# Editing a nanobody against a CSD domain-containing protein

Target, a CSD domain-containing protein from unclassified Candidatus Omnitrophota (possibly one domain of it): MQVGTISKIFHDGEYGKITTRNGQEAHFHKGCLWNTEFEELKEGQGVEFEIQPSYKGHLAFQIRLYIEEIGI

Starting nanobody, numbered sequentially along the chain: QVQLQESGGGLVQAGGSLRLSCAASERLDDNYIVGWFRQAPGREREFLAQIFWRDGIAYYAESVKDRTTISRDNAKNTVYLEMNNLNADDTGIYFCAANRRRSSRGSPPEDYWGQGTQVTVSS

Predicted structure:
């Protein structure tokens, strides 16, 4: 499980990109989402995910939104 | 609250197939996603496949996608996992999980987990 930020959303193609905290890039499509809908995503949102290799580089899957809050 | 019950585990010969079921206690609506996971002794839990309830579109872990099928039966409120060409590395506890994906105003939705069903692959 890694953490990162939704860095780009390509609404027409229903896919996007995540930048990890280490500065690496992974891509995803709507089928990779777990606890959220593609239409609910916003650039800048924090996410947790797993990475697997693909011919296009790193594919993020099991993507979960998380809220980094103190308390609650 | 949704409860999930796995069935269909047991002893399977190497080279054979497993066919697991995951029955939900309540009708799943279009906001649900359901997935299958497994955990071998001494290892972390591993994602296998997920399926969107709305349209039945599935997604698979690369390591198993060539021999694995997830499917659903809307009328029976049940999700299935079929995996072929089993070997000893497939031995473990198989879990289904679900998440009701709704607008995330506040805390993200929590997962619902089944208790798991043991699959043991013999030579």
């Amino acid at each position: 499980m890694q953490v990162g930020t939704i860095s780009k959303i390509f609404h027409d193609g229903e896919y996007g990109k995540i930048t990890t905290r280490n500065g690496q890039e992974a891509h995803f499509h709507k089928g990779c989402l777990w606890n959220t809908e593609f239409e609910e995503l916003k650039e800048g949102q924090g996410v947790e995910f797993e990475i697997q290799p693909s011919y296009k580089g790193h594919l993020a899957f099991q993507i979960r939104l998380y809220i980094e809050e103190i308390g609650i | 609250q949704v409860q999930l019950q796995e069935s269909g585990g047991g002893l399977v010969q190497a080279g054979g197939s497993l066919r697991l079921s995951c029955a939900a206690s309540e009708r799943l609506d279009d906001n649900y996603i359901v997935g299958w996971f497994r955990q071998a002794p001494g290892r972390e839990r591993e994602f296998l496949a997920q399926i969107f309830w709305r349209d039945g579109i599935a997604y698979y872990a690369e390591s198993v996608k060539d021999r694995t099928t997830i499917s659903r039966d809307n009328a029976k409120n049940t999700v299935y996992l079929e995996m072929n060409n089993l070997n000893a590395d497939d031995t473990g506890i198989y879990f289904c999980a679900a998440n009701r994906r709704r607008s995330s105003r506040g805390s993200p939705p929590e997962d619902y987990w089944g208790q798991g069903t043991q699959v043991t692959v013999s030579s």

All structures and binding effects here come from computation rather than experiment.

## Mutant 1

Q: What would you expect P108->L to do to binding strength, if anything?

A: Next to nothing, by prediction. In the binder's CDR3, proline rests against target I67, and leucine reaches L65 as well. The extra hydrophobic contact brings no clear gain, so the parent sequence stays.

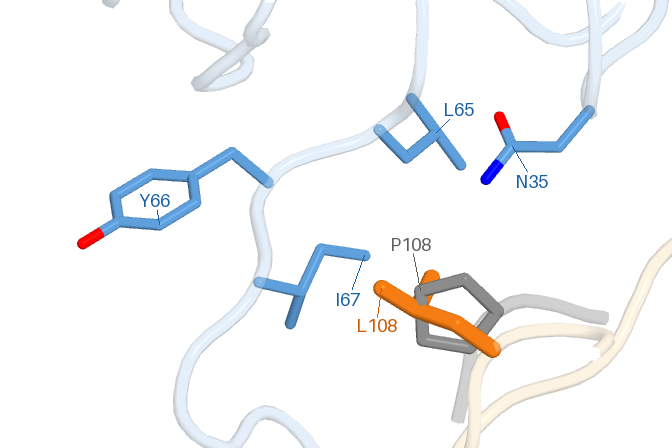
P108->L beside target L65 and I67, with the old side chain gray, the new one orange and target residues blue. These views use one predicted model apiece and draw its polar contacts as dashes; the text counts only contacts that most of the models share.

## Mutant 2

Q: Is the binder worse after Q50->R than the parent sequence is?

A: Yes, it is predicted to bind far worse. This CDR2 glutamine hydrogen-bonds to target Q62 and the backbone of G31 and L33, while leaning on W34. The mutant cannot be placed reliably, perhaps because a longer, charged arginine does not fit that polar network.

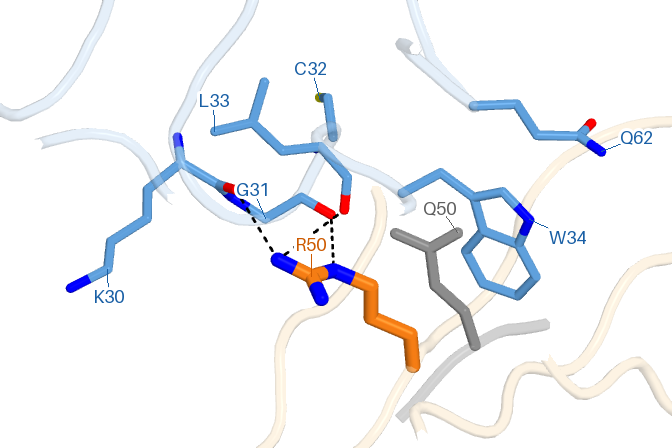
Q50->R near target G31, L33, W34 and Q62.

## Mutant 3

Q: Does the F52->L mutant lose affinity for the target?

A: No, it gains predicted affinity and becomes the parent sequence. The CDR2 phenylalanine lies against target G31, whereas leucine makes no lasting contact. Binder R101 also loses its salt bridge to target E37. These losses do not explain the improvement.

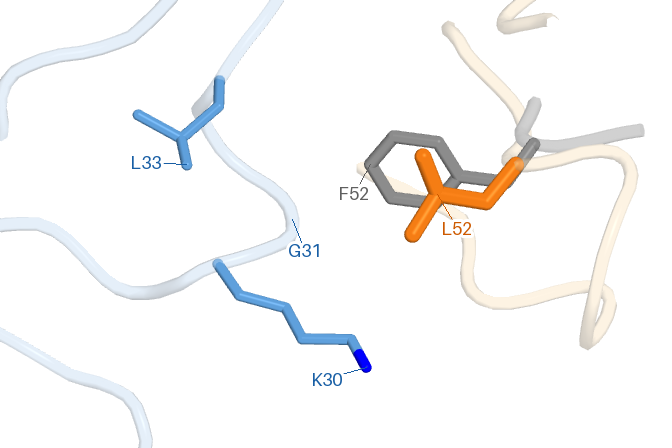
F52->L near target K30, G31 and L33.

## Mutant 4

Q: After R54->E + D111->I, how well does the nanobody bind?

A: Much less well, according to the model, which finds no dependable placement. In the parent sequence, CDR2's R54 only grazes target E37, but CDR3's D111 hydrogen-bonds to and presses against target W34 and forms a salt bridge with R64. Isoleucine can make neither polar bond, a plausible cause, though the charge reversal at 54 may contribute.

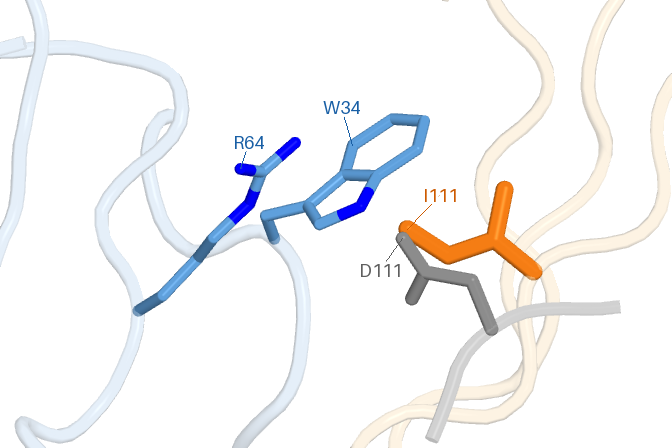
D111->I beside target W34 and R64.

## Mutant 5

Q: What effect, if any, should D55->E have on binding?

A: Essentially none is predicted. The CDR2 aspartate has no persistent target contact, while the longer glutamate forms a salt bridge with target K30. Binder R101 regains its bridge to target E37 but loses a hydrogen bond to the T36 backbone, and binder Y59 leaves target H29. Gains and losses may cancel, and the edit is dropped.

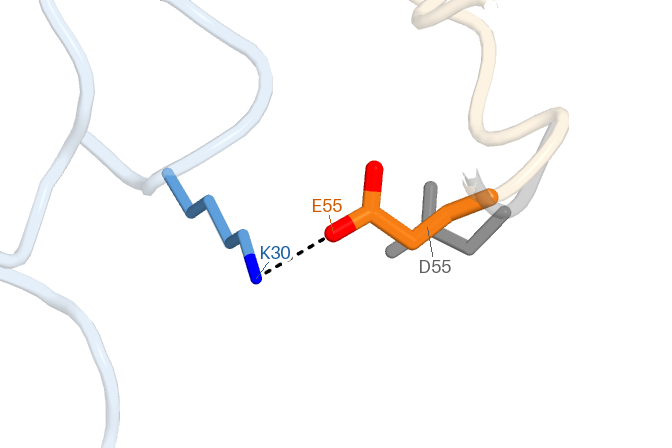
D55->E beside target K30.

## Mutant 6

Q: Does P108->Y make a worse binder than the parent sequence?

A: No, modelled binding is about the same, and proline stays. It now touches both target L65 and I67, as does tyrosine. Together with the leucine result, this suggests that the hydrophobic patch accepts larger side chains without rewarding them.

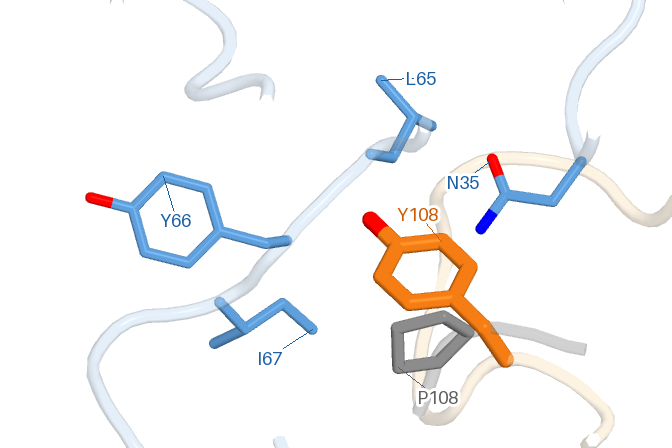
P108->Y beside target L65 and I67.

## Mutant 7

Q: Does G106->V + D111->F cost the binder affinity?

A: Yes, the predicted loss is large, and the binding arrangement becomes uncertain. G106 in CDR3 only brushes target I67, but valine could restrict a loop that glycine leaves flexible. Phenylalanine cannot reproduce D111's hydrogen bond to target W34 or its salt bridge to R64. Either edit could be responsible.

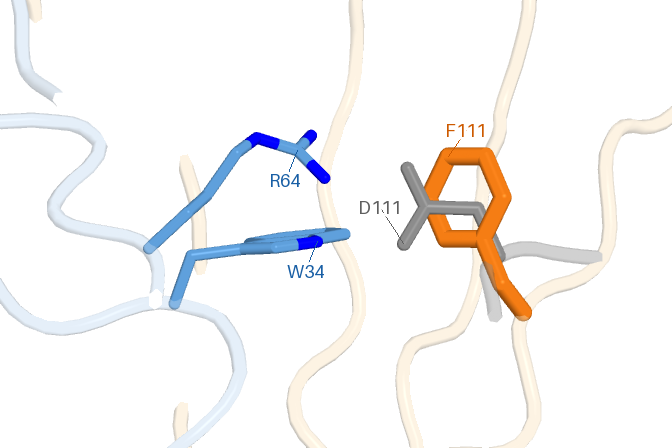
D111->F, overlaid on the parent sequence's pose, beside target W34 and R64.

## Mutant 8

Q: How well does the nanobody bind after I57->L + S107->K?

A: Better than before, by prediction, and both edits enter the parent sequence. At CDR2 position 57, isoleucine and leucine alike skim target K30. In CDR3, serine's faint contact with target I67 gives way to a lysine with no regular partner. The contacts neither explain the gain nor show which edit provides it.

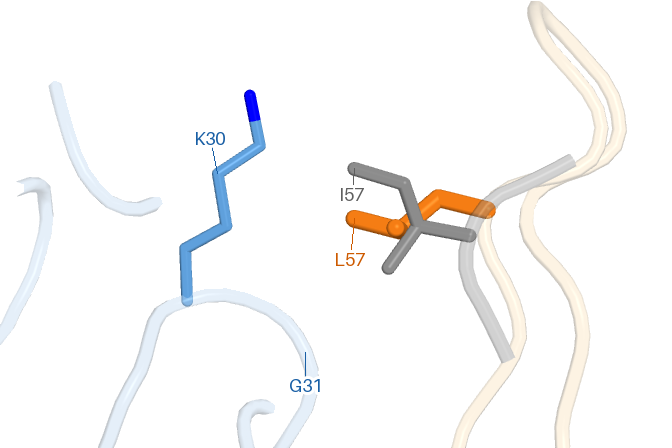
I57->L near target K30 and G31.

## Mutant 9

Q: What would you expect from L57->P + N99->V?

A: Predicted binding weakens. Proline loses leucine's light touch on target K30. In CDR3, valine sits against target W34 and N35 just as asparagine does, and binder R101 adds contact with target T36. Proline may distort CDR2, or position 99 may prefer a polar group, but the two effects cannot be separated.

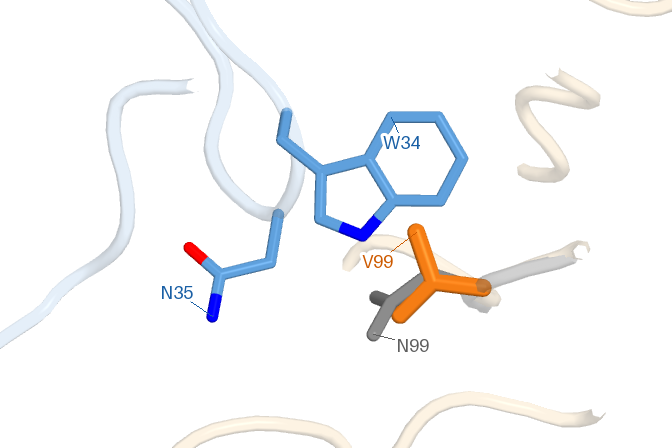
N99->V beside target W34 and N35.

## Mutant 10

Q: Is the binder worse after A98->T + R101->W?

A: Yes, far worse in the model. Within CDR3, position 98 remains at the fringe of target W34. Tryptophan at 101 lies along target N35, T36 and E37 but lacks arginine's hydrogen bonds to the W34 and T36 backbone. Those bonds may matter, though threonine could share the blame.

Elsewhere, binder N99 leaves target N35, and binder L57 meets target G31. Target K30 gains a salt bridge with binder D55 but also sits near the like-charged binder R54.

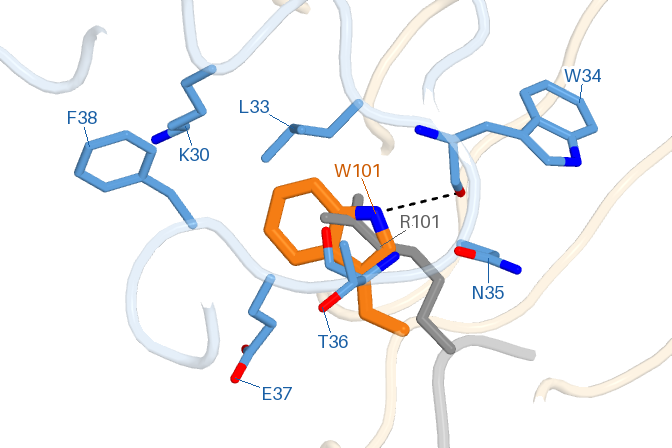
R101->W beside target W34, N35, T36 and E37.

## Mutant 11

Q: Does the Y59->F mutant lose affinity?

A: No, computed affinity rises, and this becomes the parent sequence. The CDR2 tyrosine nestles against target H29, G31, C32 and F61. Phenylalanine keeps all of these and adds L59. Removing the hydroxyl probably lets the ring settle better on this largely nonpolar surface.

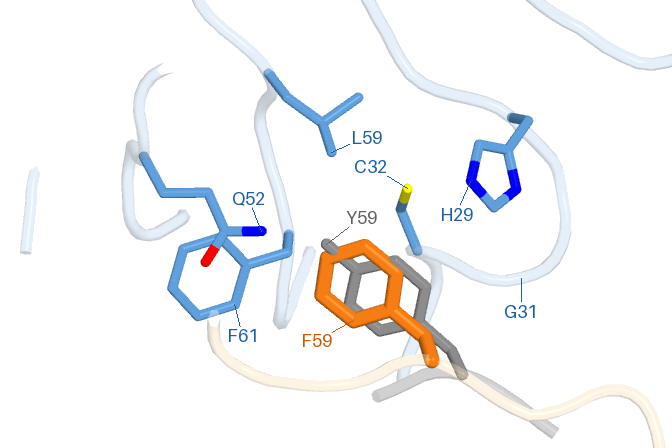
Y59->F among target H29, G31, C32, L59 and F61.

## Mutant 12

Q: After F59->S + D111->K, how well does the nanobody bind?

A: It is expected to bind much less well, with no trustworthy model of the complex. Serine is too small to cover the target surface around H29, C32, L59 and F61 as the ring does. Lysine replaces the acidic partner of target R64 with a positive charge. Both edits are plausible causes.

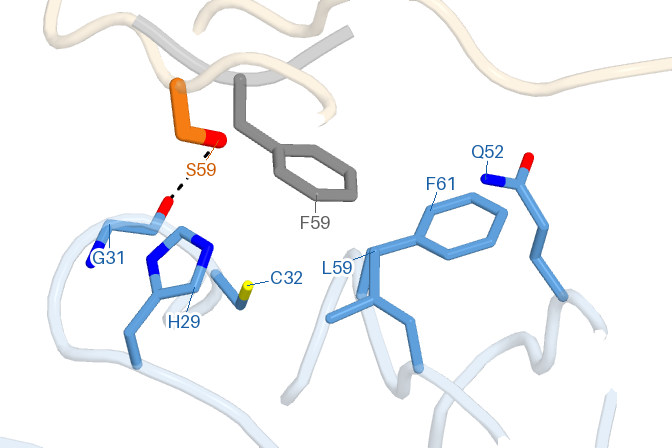
F59->S among target H29, G31, C32, L59 and F61.

## Mutant 13

Q: What would you expect D111->N to do to binding strength?

A: It weakens predicted binding greatly. Asparagine preserves the hydrogen bond and close contact with target W34, and binder F37 gains contact with that tryptophan. The salt bridge to target R64, however, disappears. Because this edit comes alone and scarcely alters shape, it points to the negative charge as crucial, consistent with the isoleucine, phenylalanine and lysine mutants.

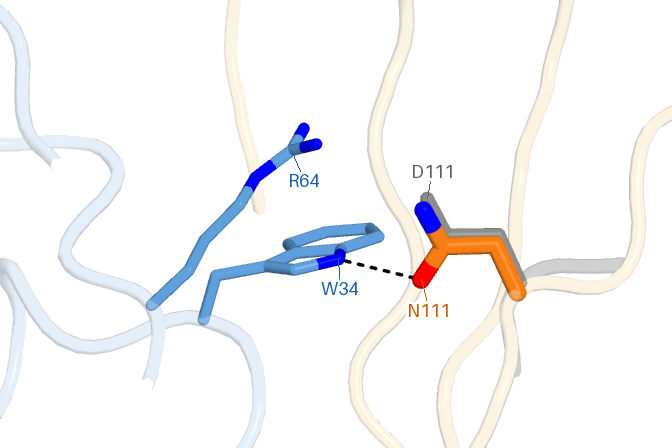
D111->N beside target W34 and R64.

## Mutant 14

Q: Is D55->V + R101->S a worse binder than the parent sequence?

A: Yes, it is modelled as far worse. Valine gives up aspartate's marginal contact with target K30. R101 hydrogen-bonds to the backbone of target L33 and T36 and stretches along N35, T36 and E37, whereas serine touches only E37, forming a backbone-to-backbone hydrogen bond. Target W34 gains contact with binder F37 but loses its snug fit with D111. The shorter reach at 101 is a likely factor, though it is not isolated here.

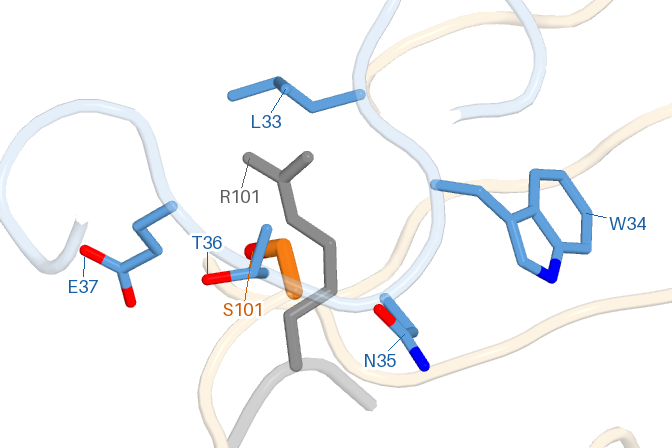
R101->S beside target L33, N35, T36 and E37.

## Mutant 15

Q: Does the R101->L mutant lose affinity?

A: Yes, predicted affinity falls. Leucine stays against target T36 and E37 and forms a backbone-to-backbone hydrogen bond with E37, while binder F37 meets target W34. Lost are the N35 contact and the hydrogen bonds to the L33 and T36 backbone. As with tryptophan and serine, the target's backbone appears to need arginine's long reach and hydrogen-bond donors.

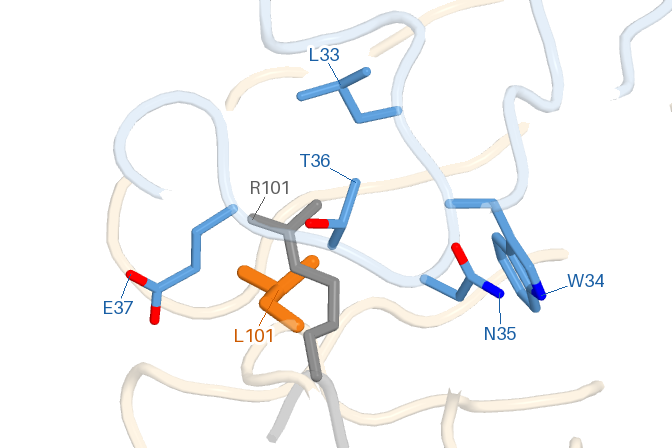
R101->L beside target L33, N35, T36 and E37.

## Mutant 16

Q: How well does the nanobody bind after N31->Y + G35->A?

A: About as well as before, by prediction. Both CDR1 edits turn glancing contacts into fuller ones, tyrosine with target E37 and alanine with target W34. The added contact brings no evident benefit, and neither edit is kept.

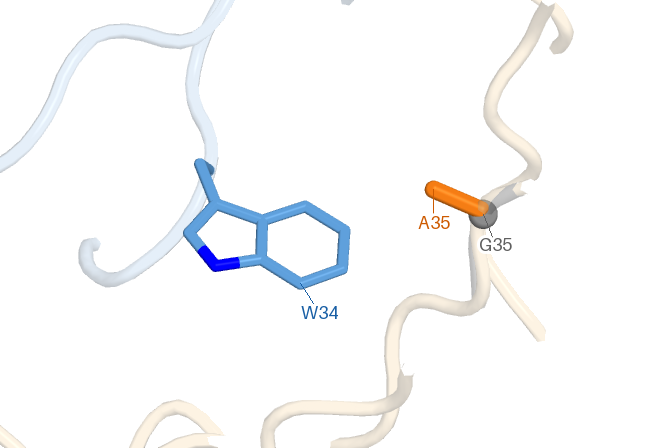
G35->A beside target W34.

## What this target wants from a binder

The best design carries F52->L + I57->L + Y59->F + S107->K and is predicted to bind far better than the starting nanobody.

Final sequence: QVQLQESGGGLVQAGGSLRLSCAASERLDDNYIVGWFRQAPGREREFLAQILWRDGLAFYAESVKDRTTISRDNAKNTVYLEMNNLNADDTGIYFCAANRRRSSRGKPPEDYWGQGTQVTVSS

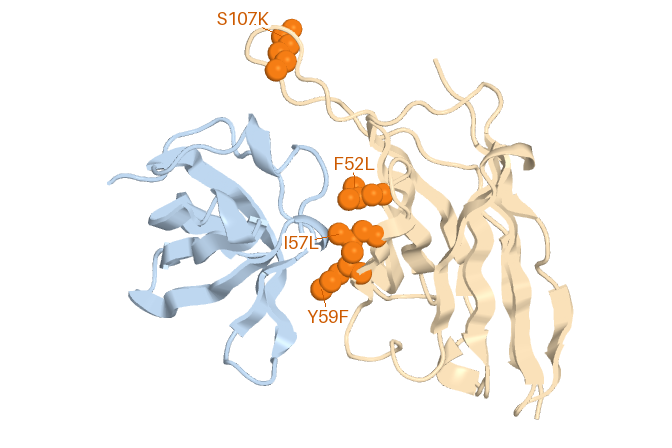
The final complex, with the target pale blue, the binder pale orange and side chains that differ from the start as orange spheres.

The predictions favor a binder that surrounds target W34, here with I33, Q50, A97, N99 and D111. They favor a negative charge at binder 111 facing target R64, and neutral glutamine at 50 bonding to target Q62 and the G31 and L33 backbone. Position 101 does best as arginine, donating hydrogen bonds to the target backbone, and 59 as a nonpolar ring against target H29, G31, C32, L59 and F61. Binder framework residues F37, F47 and E62, never edited, add contacts with target Q62, F61 and Q52.

Leucine is favored over phenylalanine at binder 52, and L57 and K107 are supported only as a pair. Extra bulk at 108 or in CDR1, or a salt bridge from 55, offers no clear predicted gain. The edits to avoid, by these predictions, are those that remove the charge at 111, put arginine at 50 or take it away from 101.